# Shaping a minibinder interface with a KfrA domain protein

## The starting complex

The starting design is an 83-residue minibinder that lays its first and third helices against helices of the KfrA N-terminal DNA-binding domain-containing protein from Legionella drancourtii.

Target sequence: MELLGNKPSVRKIISELGGSFTVVAEYLKQWREEKELAKESDMAISPELQQAILAEYSLVANKMKQELENKINDLSLDLNETQEELNSSLSIIKKLETRVAELERTAQDNSLTYEKRISADASTIEFLKDEKQNLHKLLGEANKLRHEAELREAIANTKVEALGK

Starting design: SEQKEILKILEKQLEQMKDVAPDEPEAIKEVEEKIKELKKSLESPDADSPIVRKANEILIMKIMMAGNYILEAAIMEAFASNN

Backbone model:
């Protein structure tokens, strides 16, 4: 039943071979019954029944050897490949989990570094603000002293002009 | 499920083996143990996973091959009485 390129299902294989198994089993029962009757009478055991048993079993044996062994080999290889793919995927997942943990540690270390830089910059900003305020105050005091000196000069100059003149 | 229906077929074959091949008790016991293994696997929560389903298919095929050997032995025994 390989229509359209599909392989026969395991169920179909089992059903067909199961039917043949039953046929052979029933013929064997008939064979044994005929054998018992032959012991008690002059009846001959049927050669047609013996040939039917051998013919039907030969079909079962050929079909079993060709179809089931090939199918077992194919399924075993497929299962092995699937298991190897699963193991490879699990290994990759483990490696990725390790990489994520490493990246999380790096991000935490970077965050701490940036926090230290921000804190240091904030301290520097406050120092520079204080220095700017101090320099502004000193500049204001210097301008005041300069202005007072300019006034003293102007007064002195006025006094000199008055004495001459 | 499909594999549970196959299990029923295999259980029927096991009873036929006991009837047809009474001289093969060790081989029949091995088939019976494999059938019990299959039944236990089909009852597990992972029975529908692809890996378990493939493993069960392999087990099913091995059970059929063992049954065919038993049938062959029964045929040989049945015919050997005329020697």
């Amino acid at each position: 039943m390989e229509l359209l390129g599909n392989k026969p299902s395991v169920r179909k294989i089992i059903s067909e071979l199961g039917g043949s198994f039953t046929v052979v089993a029933e013929y064997l029962k008939q064979w044994r019954e005929e054998k018992e009757l032959a012991k008690e009478s002059d009846m001959a055991i049927s050669p047609e029944l013996q040939q039917a048993i051998l013919a039907e079993y030969s079909l079962v044996a050929n079909k079993m050897k060709q179809e089931l062994e090939n199918k077992i080999n194919d399924l075993s290889l497929d299962l092995n490949e699937t298991q190897e793919e699963l193991n490879s995927s699990l290994s990759i997942i483990k490696k990725l989990e390790t990489r994520v943990a490493e990246l999380e540690r790096t991000a935490q270390d970077n965050s701490l570094t940036y926090e230290k830089r921000i804190s240091a910059d904030a301290s520097t900003i406050e120092f520079l603000k204080d220095e700017k305020q101090n320099l502004h105050k000193l500049l204001g005091e210097a301008n005041k002293l300069r202005h007072e000196a300019e006034l003293r000069e102007a007064i002195a100059n006025t006094k000199v002009e008055a004495l001459g003149k | 499920s499909e594999q549970k229906e196959i299990l029923k077929i295999l259980e029927k074959q096991l009873e036929q083996m006991k009837d047809v091949a009474p001289d093969e008790p060790e081989a029949i016991k091995e088939v019976e143990e494999k059938i019990k293994e299959l039944k236990k696997s089909l009852e597990s929560p992972d029975a529908d996973s692809p890996i378990v389903r493939k493993a069960n298919e392999i087990l099913i095929m091995k059970i059929m091959m063992a049954g065919n050997y038993i049938l062959e032995a029964a045929i040989m025994e049945a015919f050997a009485s005329n020697n």

All structures and binding outcomes here are computed, not measured. Binder helix 1 runs past target Arg11, Ile14 and Phe21 to Arg32. Helix 3 touches both that stretch and a second one, from target Gln50 to Thr82, mostly through hydrophobic side chains. Each trial makes substitutions in the best binder so far, called the incumbent, and is judged against it.

## Helix 1 and the middle and far end of helix 3

In trial 1, Glu5→Trp in helix 1 is predicted to be harmless. The glutamate only grazes target Arg11, whereas the indole rests against it. Aromatic rings often pair well with arginine, but this contact brings no evident advantage and is not kept.

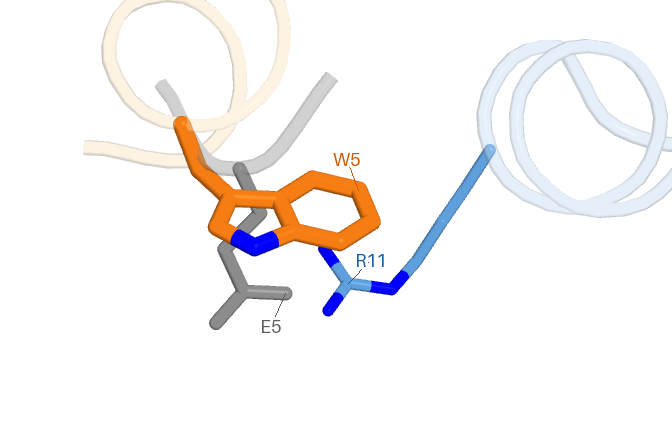
Glu5→Trp beside target Arg11, with the old side chain gray, the new one orange and the target residue blue. Each close-up shows one of several predicted models, with close polar atoms joined by dashes; the text counts only contacts that most of the models share.

Trial 2, Glu2→Arg + Lys62→Tyr, gives a poorer predicted binder. Position 2 in helix 1 still meets target Arg11, now with a like charge, while position 62 in helix 3 loses its faint contact with target Ile72. Binder Ile51 and Ile58 also lose packing. Repulsion is a plausible cause, but neither substitution is isolated.

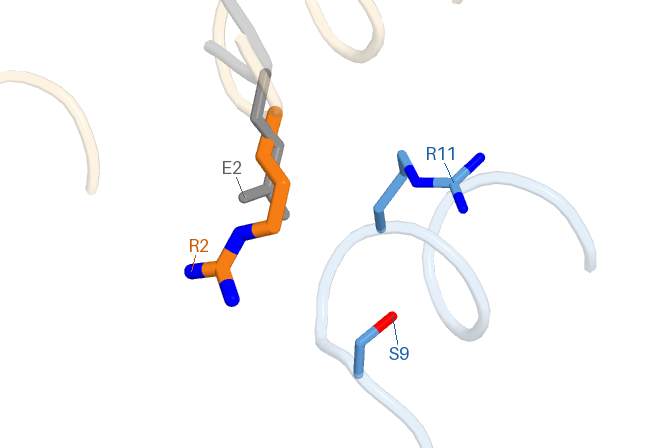
Glu2→Arg with target Ser9 and Arg11.

Glu5→Tyr + Ile75→Val, in trial 3, is predicted to be harmless, and the incumbent stays. Tyrosine lies against target Arg11 as tryptophan does. In helix 3, the shorter valine keeps target Leu28 and Tyr57 but no longer reaches Val24 or Ile53, suggesting some latitude in size.

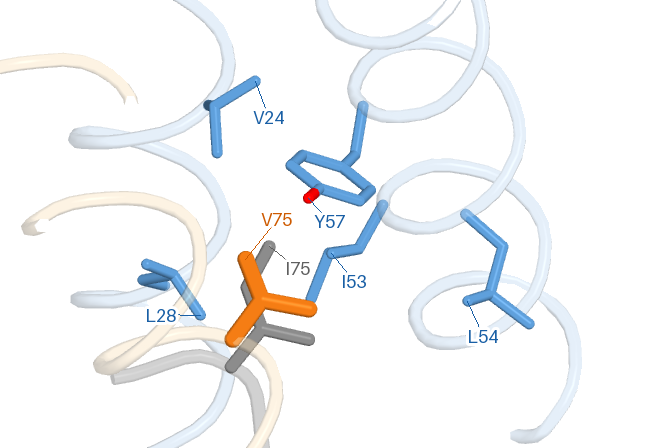
Ile75→Val among target Val24, Leu28, Ile53, Leu54 and Tyr57.

Trial 4 makes Asn68→Asp in helix 3, with no clear change in predicted binding. The asparagine skims target Tyr57 and Val60; aspartate hydrogen-bonds to Tyr57 and forms a salt bridge with target Lys65. The cost of stripping water from the charge may cancel these gains, and the substitution is dropped.

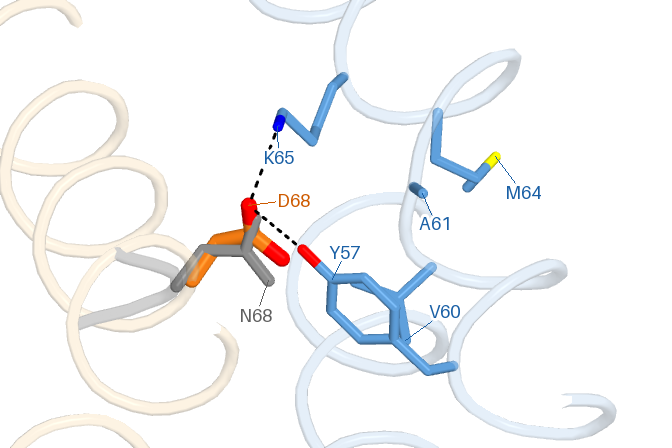
Asn68→Asp near target Tyr57, Val60 and Lys65.

In trial 5, Gln16→Ser in helix 1 yields a comparable predicted binder and is not adopted. Serine still touches target Phe21 but gives up the packing and hydrogen bond with target Thr22, which therefore seem to contribute little.

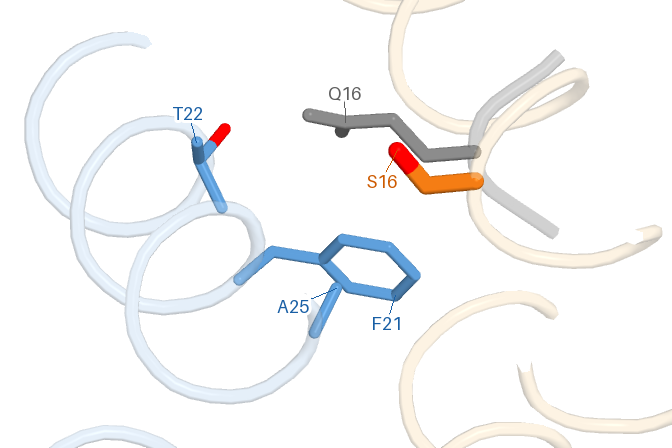
Gln16→Ser with target Phe21, Thr22 and Ala25.

Trial 6, Asp19→Glu + Leu71→Ala + Glu72→Ala, is predicted to be very harmful. In the incumbent, Asp19 of helix 1 only brushes target Lys29 and Arg32. In helix 3, Leu71 covers target Phe21, Val24 and Tyr57, and Glu72 also meets Tyr57. The variant cannot be placed reliably on the target, so its contacts are unknown, and lost packing is only a possible explanation.

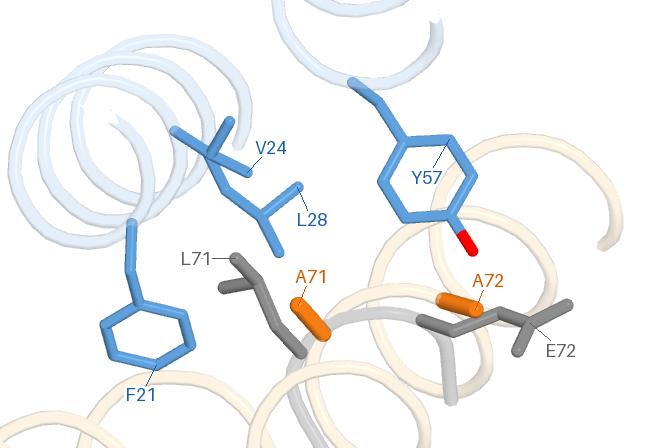
Leu71→Ala + Glu72→Ala with target Phe21, Val24, Leu28 and Tyr57.

With Asn68→Val, trial 7 produces a better predicted binder, which becomes the incumbent. Where asparagine hardly engages, valine nestles against target Ala61, Met64 and Lys65. Binder Met64 also gains target Leu68, although Leu71 loses target Tyr57 and Ala78 its backbone hydrogen bond to target Trp31. Set beside the aspartate result, this suggests that the patch rewards nonpolar packing more than polar bonds.

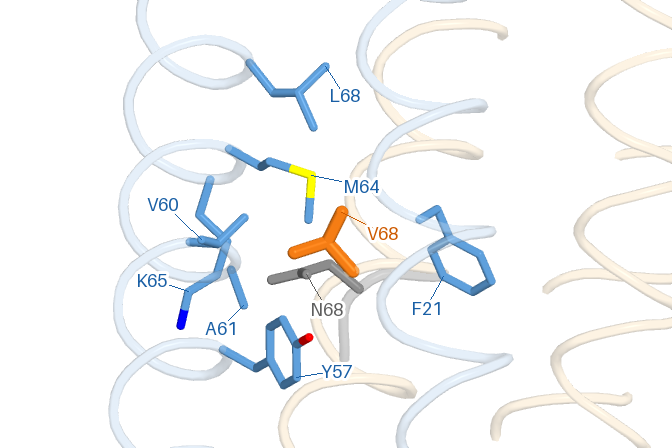
Asn68→Val with target Tyr57, Ala61, Met64 and Lys65.

## The surfaces around target Ile14, Phe21 and Ile72

Trial 8 combines Ile6→Gln + Gln13→Ile in helix 1; the pair is predicted to be helpful and is carried forward. Position 6 keeps target Ile14 and lets go of Arg11, while position 13 stays on target Phe21. Binder Met65 gains contact with target Ile72. Isoleucine may suit the phenyl ring better than an amide does, but the credit cannot be divided.

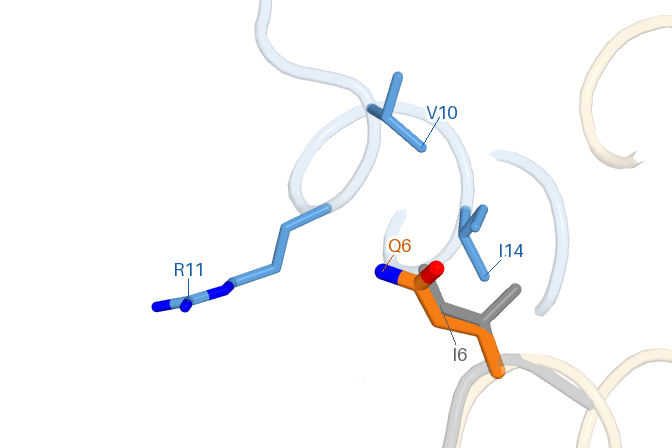
Ile6→Gln beside target Val10, Arg11 and Ile14.

Glu57→Arg + Met61→Ala + Leu71→Lys, all in helix 3, makes trial 9 a far poorer predicted binder. Met61 spans target Ile13, Ile14, Leu68, Lys71 and Ile72, of which alanine reaches only Ile72. Position 57 shifts from target Val10 to Leu75. The new lysine hydrogen-bonds to target Ser20 but brings a charge beside Phe21 and Val24. Both the vacated space and that charge could be costly.

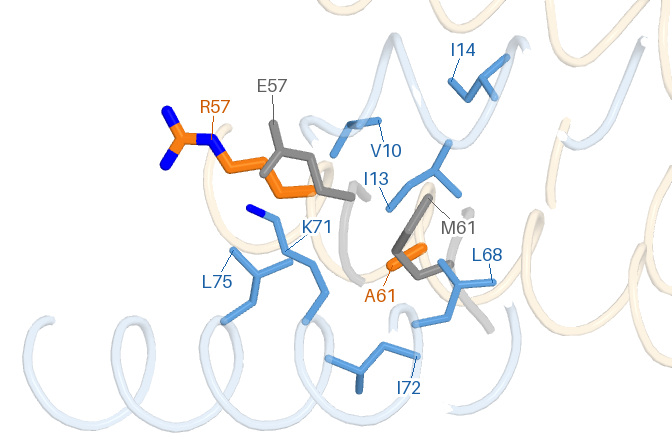
Glu57→Arg + Met61→Ala among target Val10, Ile13, Ile14, Leu68, Ile72 and Leu75.

In trial 10, Ile13→Asp + Ala78→Ser is predicted to be strongly harmful. Aspartate remains against target Phe21, a poor chemical partner for a carboxylate. Near the end of helix 3, serine exchanges alanine's packing with target Trp31 and Leu54 for glancing contact with Arg32 and Lys35. This trial alone cannot separate the two effects.

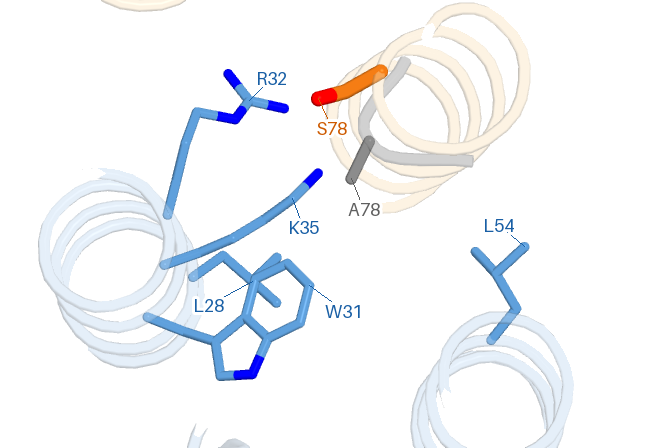
Ala78→Ser with target Trp31, Arg32, Lys35 and Leu54.

## Around target Arg32 and the ends of helix 3

Trial 11, Gln6→Ala + Val68→Gln + Ala74→Tyr, gives a much poorer predicted binder. Position 6 nearly loses target Ile14, and position 68 retains target Met64 without Ala61 or Lys65. Position 74, previously just within reach of target Leu28, hydrogen-bonds to Arg32. The lost packing may outweigh that bond, consistent with the earlier results at position 68.

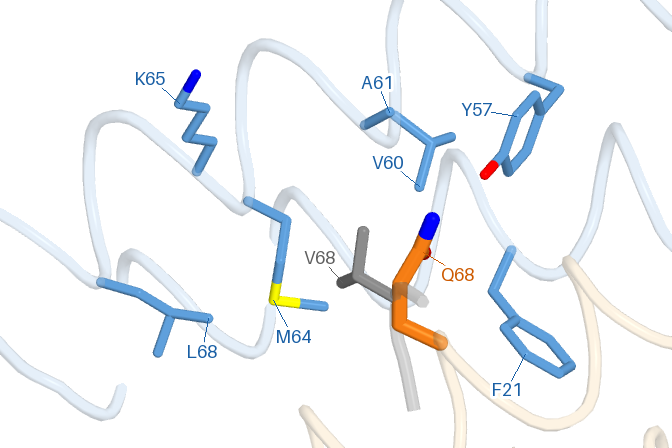
Val68→Gln near target Ala61, Met64 and Lys65.

Ala21→Gly + Ala78→Ile is predicted to be harmful in trial 12. Loop position 21 stays at the fringe of target Arg32. The bulkier residue at 78 keeps target Trp31 but trades Leu54 for Leu28, and binder Met65, Val68 and Phe79 lose some packing while other residues gain it. Either a looser loop or a displaced helix could be responsible.

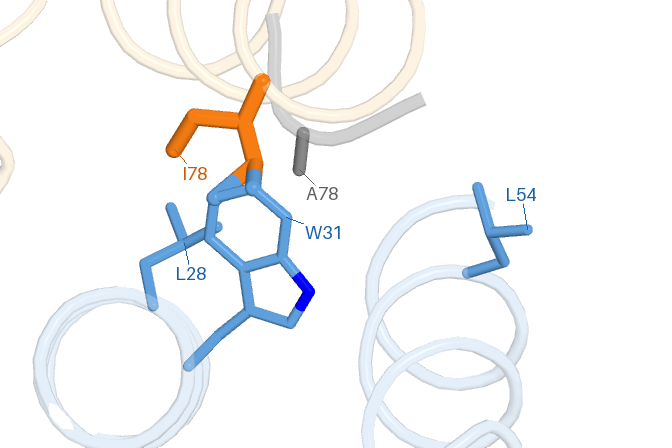
Ala78→Ile among target Leu28, Trp31 and Leu54.

Trial 13, Ala21→Asp, is predicted to be harmless and leaves the incumbent in place. Alanine's marginal contact with target Arg32 gives way to no lasting contact at all, so a nearby opposite charge does not guarantee a salt bridge.

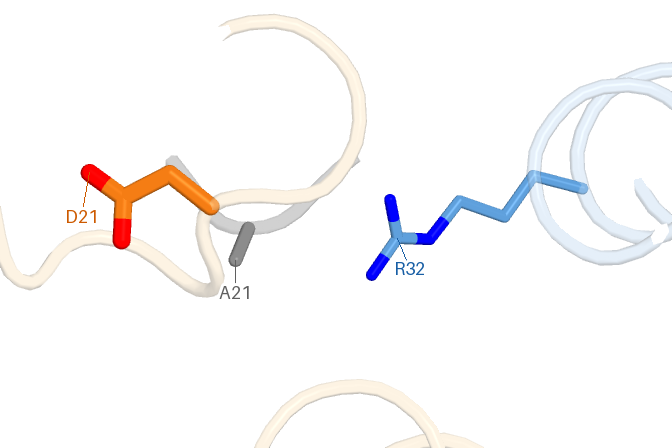
Ala21→Asp with target Arg32.

Ala78→Ser alone, in trial 14, gives an equivalent predicted binder and is not retained. Serine keeps target Trp31, loses Leu54, and hydrogen-bonds to target Arg32, with a backbone hydrogen bond to Lys35. Its tolerance here points to Ile13→Asp, alone or in combination, as the source of the large loss in trial 10.

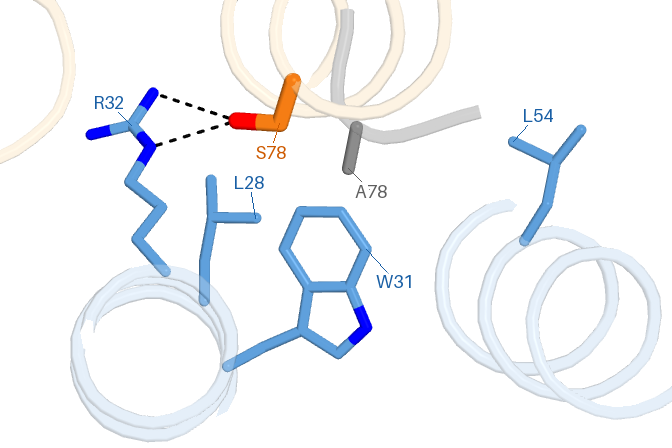
Ala78→Ser beside target Leu28, Trp31, Arg32 and Leu54.

In trial 15, Ile9→Glu + Val20→Leu + Ile51→Leu is predicted to be helpful and supplies the new incumbent. In helix 1, position 9 remains on target Ile14, while Leu20 adds target Leu28 to the existing Ala25 contact and backbone hydrogen bond with Arg32. In helix 3, position 51 turns loose contacts with target Thr82 and Gln83 into steady packing. The leucines may fit better, though no substitution is tested separately.

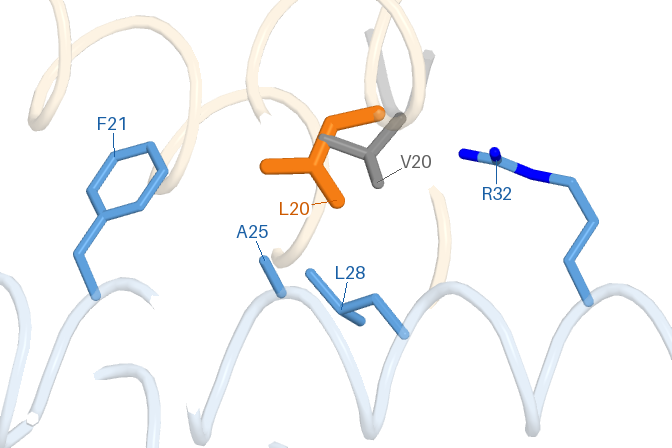
Val20→Leu with target Phe21, Ala25, Leu28 and Arg32.

## The whole interface

The best design comes from trial 15 and carries Ile6→Gln + Ile9→Glu + Gln13→Ile + Val20→Leu + Ile51→Leu + Asn68→Val. It is a far better predicted binder than the start, and its interface is modelled with confidence.

Final design: SEQKEQLKELEKILEQMKDLAPDEPEAIKEVEEKIKELKKSLESPDADSPLVRKANEILIMKIMMAGVYILEAAIMEAFASNN

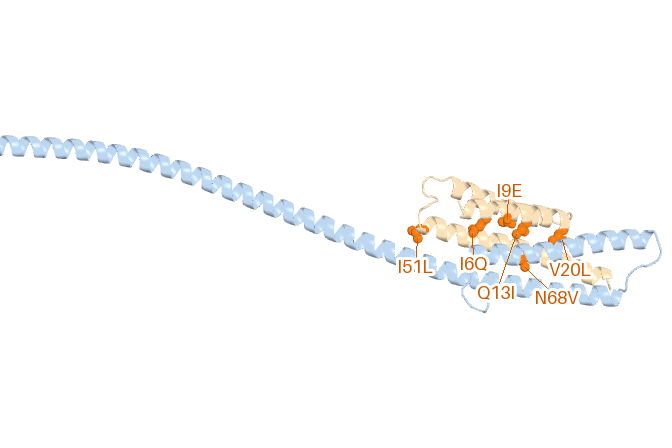
The final complex, with the target pale blue, the binder pale orange and side chains that differ from the start as orange spheres.

The predictions favor a largely nonpolar face across both binder helices. The clearest preference is for compact, hydrophobic valine at position 68, against target Ala61, Met64 and Lys65. Combined substitutions suggest, less directly, a long nonpolar side chain at 61 to bridge the two target stretches, aliphatic residues at 13 and 71 beside target Phe21, and leucines at 20 and 51. Position 75 accepts isoleucine or valine, and 78 accepts alanine or serine.

Added aromatic contact at position 5 and extra polar bonds at 68 or 78 bring no predicted gain. The changes to avoid, each seen only in combination, are charges against target Phe21, a positive residue facing target Arg11, and trimming binder Met61 or Leu71 to alanine.